Client: My target is a cyclic phosphodiesterase-like protein from Candidatus Roizmanbacteria, possibly just one domain: MNFDISLWLIPKKEQEKQIEKTINSLTIKYSVFSFIPHITIYHFGTTSILNDINSFIDKKLAKTHRFNLDFERIDFSDIFTKTLFAKYKINTSLIDLYKTFHNKYKGIKDYQLTPHLSLIYKTNMNKGDKLKEAQNITLPLKITIDRLYVITKKNGDIKIDKDVLQWKIVHKLYLK

My starting minibinder is: DEAIREFKRFAKALLKIFRKAKKSGDFDELVKAAKKLAKDYPEELVAFIYEMLEYVEDGDVTVTNFIRYLERVLKYLD

Predicted complex (target, then binder):
């Protein structure tokens, strides 16, 4: 009954496809596993409240409209979960959605929103390679968020690249 | 570009092996077929096979989930 639970924002299908092609090219080049393009709006950590989260989403967000996010830059770090990623600007739609979850769930997990879309997860990826890829990747300047996915994983958050294979989509909300 | 074409060939071959294993339920045959395939590919792709087989053996990833993974990767490469 305990899962690591995340809520993912998903770009509309055409942009999901475009971004996933970039992710696939990178992950093939650097010999790691691919994953679905996403921006985490909330991460609960390991918890037993999956049914509560799913019910809250269906109840509170039933009439939530899709919204746009503006690309800021591609960045990288030595942190595995922020290996190489696209940053997106915070806007009113994004922060209001985040606050909906934060207001209810900060007692479970006080997640701090840093909106980013990971392009690859690779332990100890060479800094020169990260710099080169960051300069050469082109992403849409504006993405439209049209879905929210509830994601579970056994055995905590990802720690190595193959852990992305354990992510499961267990609930979906399509935004108006 | 040549790395993507090589990965496509590899992924399609691996997908056939996994689909056969799903139908039969025979994990030992999956391992044998995957090891045979590995002889034809670079060490990086061989490591990919063995990392995946480890997760499937441990029950952390199902054969069906890995089939879906390969299908999705192939769909979103040119």
């Amino acid at each position: 009954m305990n899962f690591d639970i995340s809520l993912w924002l998903i770009p509309k299908k055409e942009q999901e496809k475009q971004i996933e092609k970039t992710i696939n090219s990178l992950t093939i080049k650097y010999s790691v596993f691919s994953f679905i393009p996403h921006i985490t709006i909330y991460h609960f950590g390991t918890t037993s409240i999956l049914n509560d989260i799913n019910s809250f989403i269906d109840k509170k967000l039933a009439k939530t409209h899709r919204f746009n996010l503006d690309f800021e830059r591609i960045d990288f770090s030595d942190i595995f979960t922020k290996t190489l990623f696209a940053k997106y600007k915070i806007n009113t739609s994004l922060i209001d959605l985040y606050k909906t979850f934060h207001n209810k769930y900060k007692g479970i997990k006080d997640y701090q929103l840093t909106p980013h879309l990971s392009l690859i997860y690779k332990t100890n990826m060479n800094k020169g390679d990260k710099l080169k890829e960051a300069q050469n990747i082109t992403l849409p300047l504006k993405i439209t968020i049209d879905r929210l996915y509830v994601i579970t994983k056994k055995n905590g958050d990802i720690k190595i690249d193959k852990d992305v294979l354990q992510w499961k989509i267990v609930h979906k909300l399509y935004l108006k | 570009d040549e790395a993507i074409r090589e990965f496509k060939r590899f992924a399609k071959a691996l997908l056939k092996i996994f689909r056969k294993a799903k139908k039969s339920g025979d994990f030992d045959e999956l391992v044998k077929a995957a090891k045979k395939l590995a002889k034809d590919y670079p060490e990086e792709l061989v490591a990919f096979i063995y990392e995946m087989l480890e997760y499937v053996e441990d029950g952390d990833v199902t054969v069906t989930n890995f089939i879906r993974y390969l299908e999705r990767v192939l769909k979103y490469l040119d």

How does it sit?

Consultant: All structures and binding effects here are computed, not measured, and may be mistaken. The binder's Phe7, Tyr76 and Leu77 rest against the target helix spanning Lys17 to Ile28, where binder Arg72 forms salt bridges with Glu16 and Glu20. Binder Phe48 and Tyr69 meet the target's loop at Phe33, while Tyr55 and Val61 reach its Lys162 to Gln166 stretch.

Client: What does F7H+V61P do?

Consultant: It is far inferior by the score, with no reliable pose. In the parent, helix 1's Phe7 contacts target Ile28, and loop residue Val61 contacts target Leu165. Histidine is more polar and proline restricts the backbone, so either could be responsible.

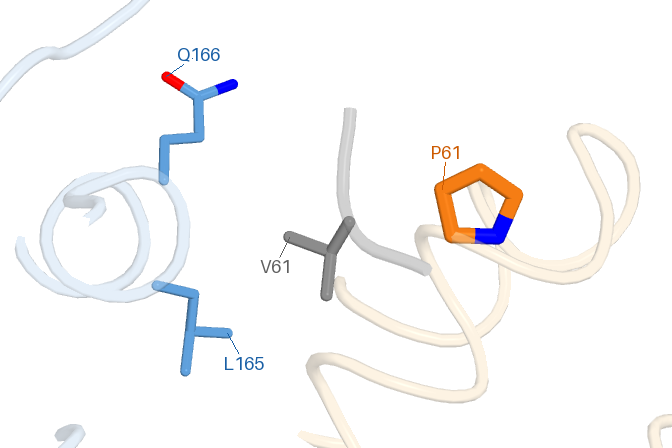
V61P laid onto the parent's pose near Leu165 and Gln166, with the old side chain gray, the new one orange and target residues blue. Each close-up shows one of several predicted models, with close polar atoms joined by dashes; only those that persist from model to model count as bonds in the text.

Client: And F7Y+Y76F?

Consultant: This candidate is inferior by the score. Tyr7 still meets target Ile28. Phe76, in the binder's tail, still lies against target Lys17 and Glu20 and keeps its backbone hydrogen bond to Asn24. One ring gains a hydroxyl and the other loses one, but the contacts don't explain the decline.

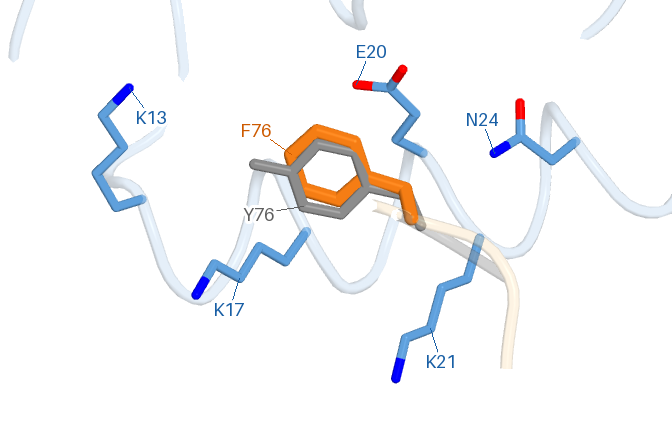
Y76F beside target Lys17, Glu20, Lys21 and Asn24.

Client: How about F48L+F66W?

Consultant: By the score it is far inferior, and its placement is uncertain. The parent's Phe48, on helix 3, leans on target Phe33, while Phe66, on helix 4, only grazes Phe33 and Leu165. Tryptophan may be too bulky, but the replacements aren't separated.

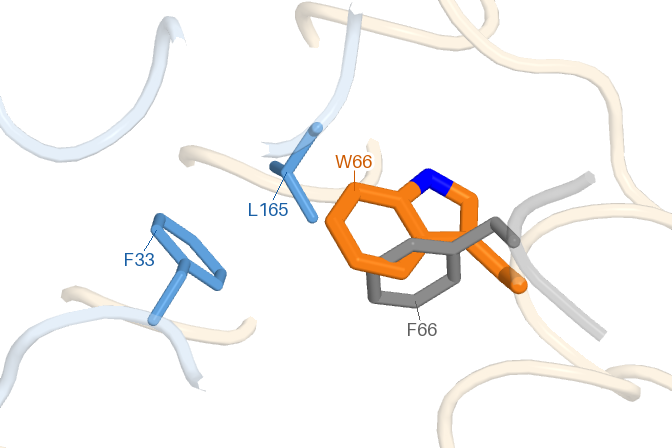
F66W with target Phe33 and Leu165.

Client: What about F7M+E44S+V73I?

Consultant: Far inferior by the score, with no dependable docking. The replacements remove the binder's ring at target Ile28, shorten helix 3's Glu44 at target Ser31, and enlarge helix 4's Val73, which brushes target Asn24 and Ser34. Any could matter.

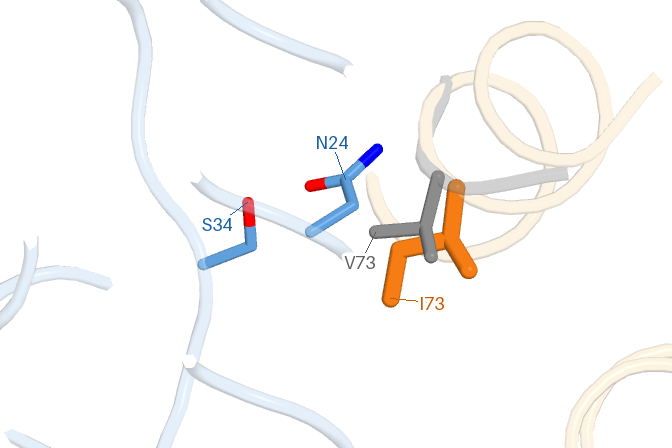
V73I laid onto the parent's pose near target Asn24 and Ser34.

Client: How does E44D+R72L fare?

Consultant: It comes out far inferior by the score and finds no convincing pose. Aspartate shortens the reach toward target Ser31. Leucine cannot make the salt bridges that helix 4's Arg72 forms with target Glu16 and Glu20, which plausibly outweighs removing a positive charge near target Lys13.

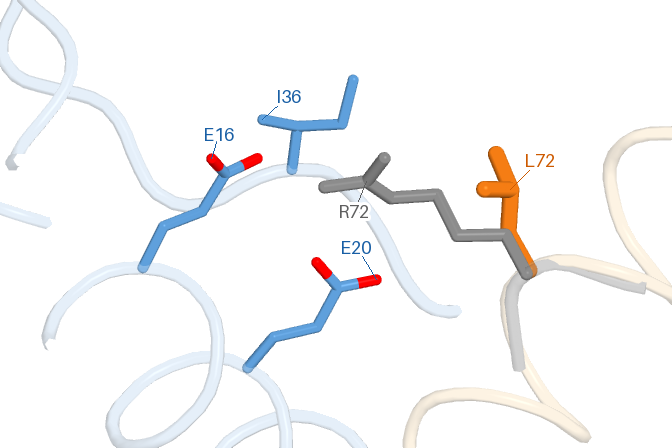
R72L laid onto the parent's pose near target Glu16, Glu20 and Ile36.

Client: And A3E+F66T?

Consultant: The pair is far inferior by the score, leaving the pose unresolved. The parent's Ala3, on helix 1, just skims target Ile28, and Phe66 is similarly peripheral. A charge beside isoleucine may be costly, or the binder's fold may need that ring.

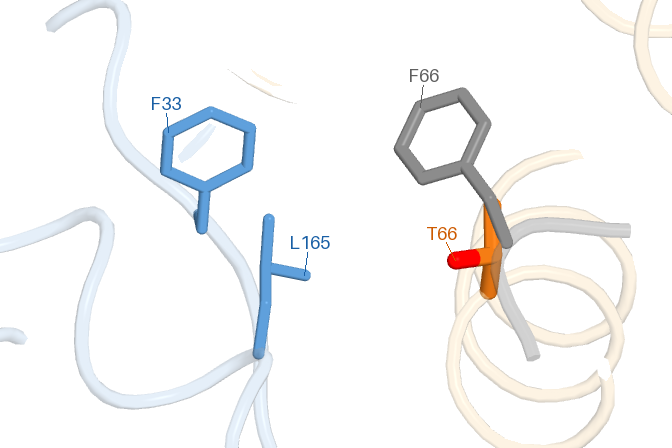
F66T with target Phe33 and Leu165.

Client: What happens with F48N+Y55M?

Consultant: It is far superior by the score and becomes the parent. Both sit on helix 3. Asn48 keeps the contact with target Phe33. Met55 gives up tyrosine's contacts with target Asp163, including a hydrogen bond, and Gln166, but keeps Lys162 and gains Leu165. A flexible, nonpolar chain may fit that patch better, though neither replacement earns the credit alone.

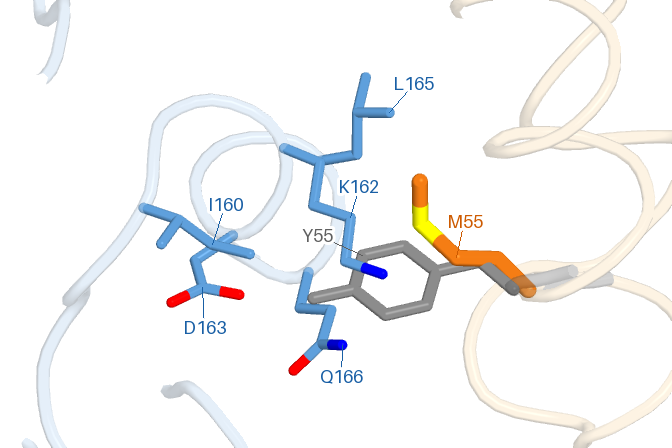
Y55M among target Ile160, Lys162, Asp163, Leu165 and Gln166.

Client: From there, A3N+N48F+M55Y?

Consultant: That is inferior to the new parent by the score. Asn3 hardly reaches target Ile28, Phe48 meets Phe33, and Tyr55 recovers the hydrogen bond to Asp163. However, binder Met52 loses its contact with Phe33. Restoring both rings may disturb that packing, though Asn3 complicates the comparison.

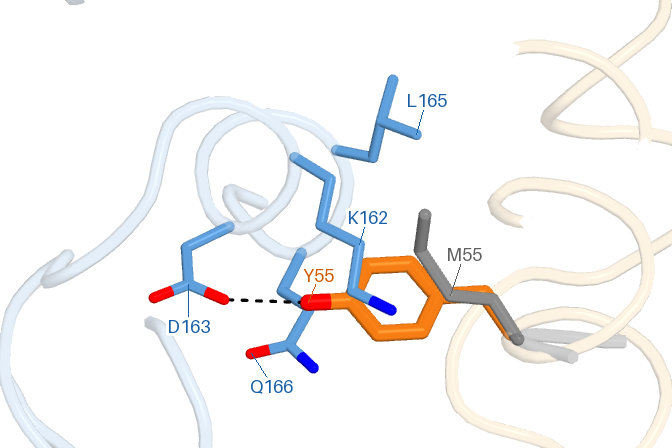
M55Y with target Lys162, Asp163, Leu165 and Gln166.

Client: What about Y69V+Y76Q?

Consultant: By the score, far inferior, with no trustworthy pose. The parent's Tyr69, on helix 4, contacts target Phe33, Ser34 and Leu165 and hydrogen-bonds to Ser34's backbone. Valine lacks both the reach and the hydroxyl. Glutamine also removes the flat ring lying against target Lys17 and Glu20.

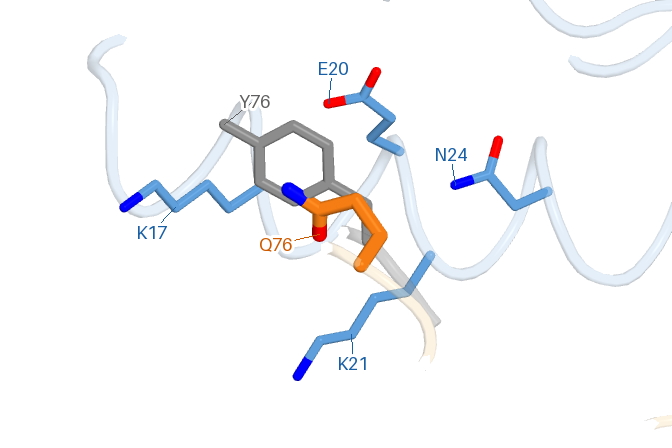
Y76Q beside target Lys17, Glu20, Lys21 and Asn24.

Client: And F7L+D60E?

Consultant: This one is far inferior by the score and has no settled placement. Leucine offers target Ile28 less surface than phenylalanine. Glutamate lengthens the binder's loop residue Asp60, which touches target Gln166. This candidate cannot tell the two effects apart.

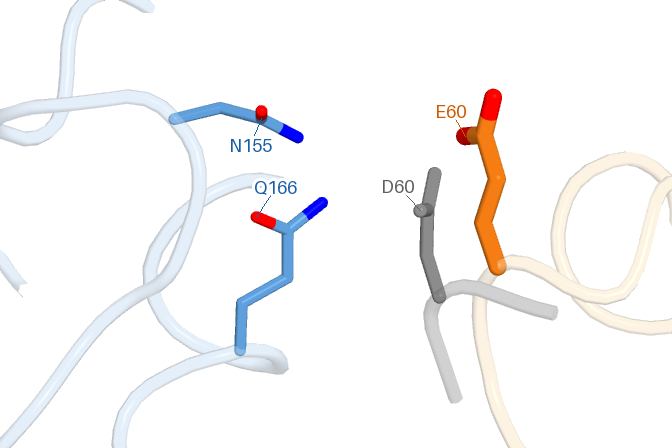
D60E laid onto the parent's pose near target Asn155 and Gln166.

Client: What does F7L+R72L give?

Consultant: Another far inferior result by the score, without a reliable pose. The binder loses its ring at target Ile28 and its charge at Glu16 and Glu20. Each replacement has appeared in another unsuccessful combination, which casts suspicion on both.

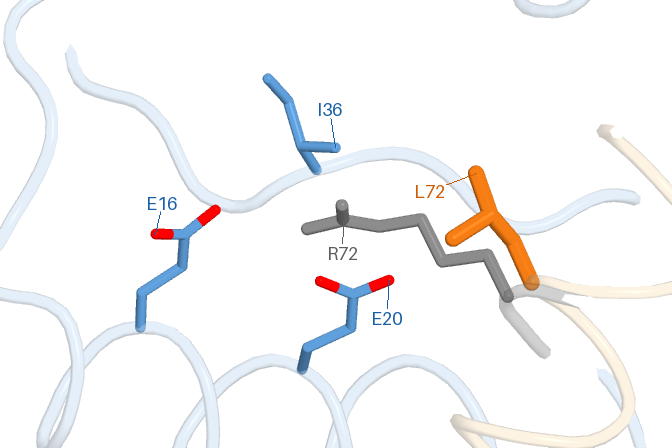
R72L overlaid on the parent's pose by target Glu16, Glu20 and Ile36.

Client: How about A3I+I4E+Y69L?

Consultant: It is far inferior by the score, and the docking is uncertain. On helix 1, the parent's Ala3 and Ile4 only graze target Ile28 and Ser25, respectively. Leu69 stays hydrophobic but cannot supply tyrosine's hydrogen bond to target Ser34, a possible cause alongside the new charge at position 4.

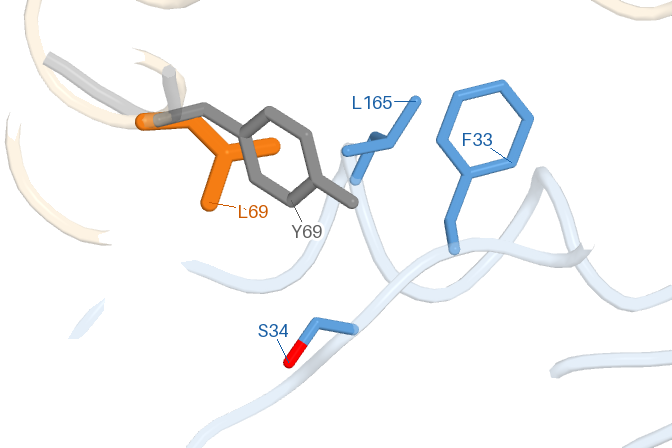
Y69L laid onto the parent's pose near target Phe33, Ser34 and Leu165.

Client: And F7N+M52L+R72W?

Consultant: The score makes it far inferior, and no clear pose emerges. Asparagine puts a polar group by target Ile28, leucine branches helix 3's Met52 where it meets target Phe33, and tryptophan offers the target's glutamates no positive charge. All three might contribute.

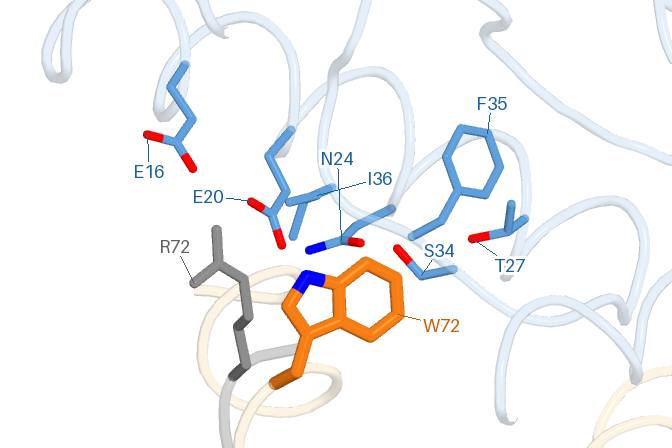
R72W laid onto the parent's pose near target Glu16, Glu20, Asn24 and Ile36.

Client: What about A3L+D60E+N65Q?

Consultant: It is superior by the score and becomes the parent. Leu3 rests on target Lys29, where alanine only skimmed Ile28. Glu60 loses the contact with target Gln166, and helix 4's Gln65 brushes Leu165, where asparagine had no steady partner. Binder Ile4 now packs against target Ser25, and Asn48 gains hydrogen bonds to Ser31. Meanwhile, binder Glu51 leaves target Phe33, and Val61 and Phe66 leave Leu165.

A shift toward the target's Ser25 to Ser31 stretch may explain the gain, though no replacement is isolated. Since D60E is tolerated here, F7L looks the likelier culprit in their earlier pairing.

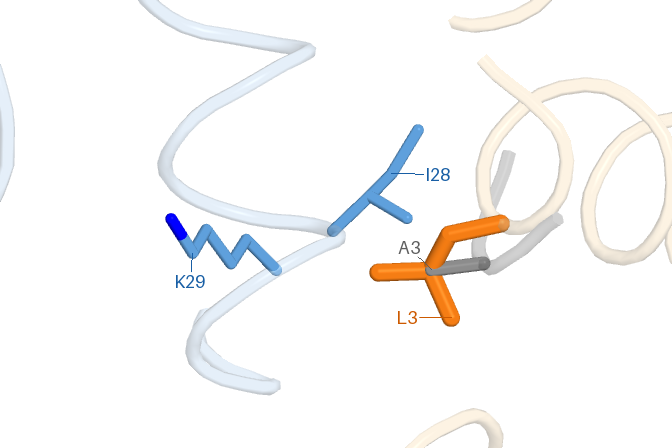
A3L beside target Ile28 and Lys29.

Client: And V73R+K75R?

Consultant: Far inferior by the score. On helix 4, Val73 touches target Asn24 and hydrogen-bonds to it through the backbone, whereas Arg73 bonds to Thr27 and touches Ser34. Neither lysine nor arginine at binder position 75 holds a steady contact. Binder Leu3 slides from target Lys29 to Ile28 and Glu51 gains packing against Lys162, but Asn48 loses its bonds to Ser31. The long Arg73 probably shifts the interface.

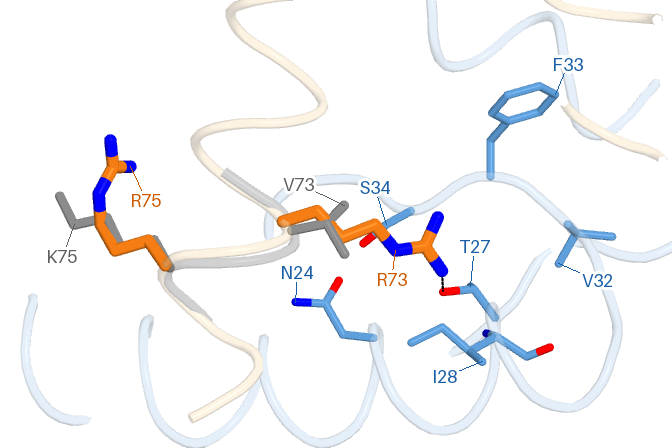
V73R+K75R with target Asn24, Thr27, Ile28 and Ser34.

Client: Which design is best overall?

Consultant: The one carrying A3L+F48N+Y55M+D60E+N65Q. It is far superior to the start by the score, with a confidently predicted interface. Its sequence is: DELIREFKRFAKALLKIFRKAKKSGDFDELVKAAKKLAKDYPEELVANIYEMLEMVEDGEVTVTQFIRYLERVLKYLD

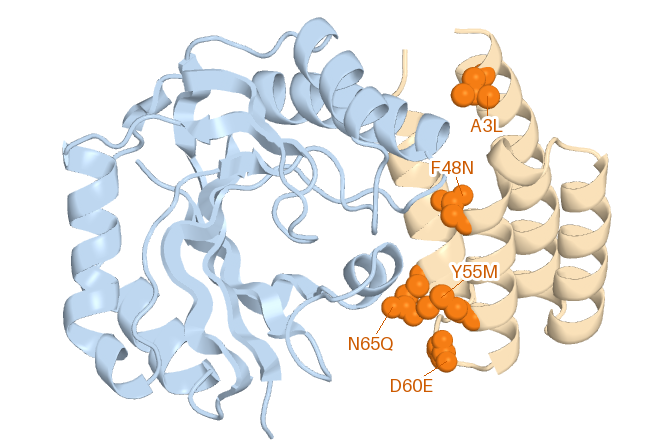
The final complex, with the target pale blue, the binder pale orange and side chains that differ from the start as orange spheres.

Client: So what does this target want?

Consultant: Along the target's Glu16 to Lys29 helix, the predictions favor the binder's Arg72 for the two glutamates, Tyr76 against Lys17 and Glu20, a compact Val73 at Asn24, and nonpolar Leu3, Ile4, Phe7 and Leu77. At the target's Ser31 to Ser34 loop, they favor a small hydrogen-bonding Asn48 and Tyr69, with both its ring and hydroxyl. Flexible Met52 and Met55 cover target Leu165, and Glu51 pairs with target Lys162.

They argue against replacing binder Phe7, Phe66 or Tyr69, removing Arg72's charge, or putting a long, charged chain at position 73. Every candidate combines replacements, so these individual preferences remain inferences.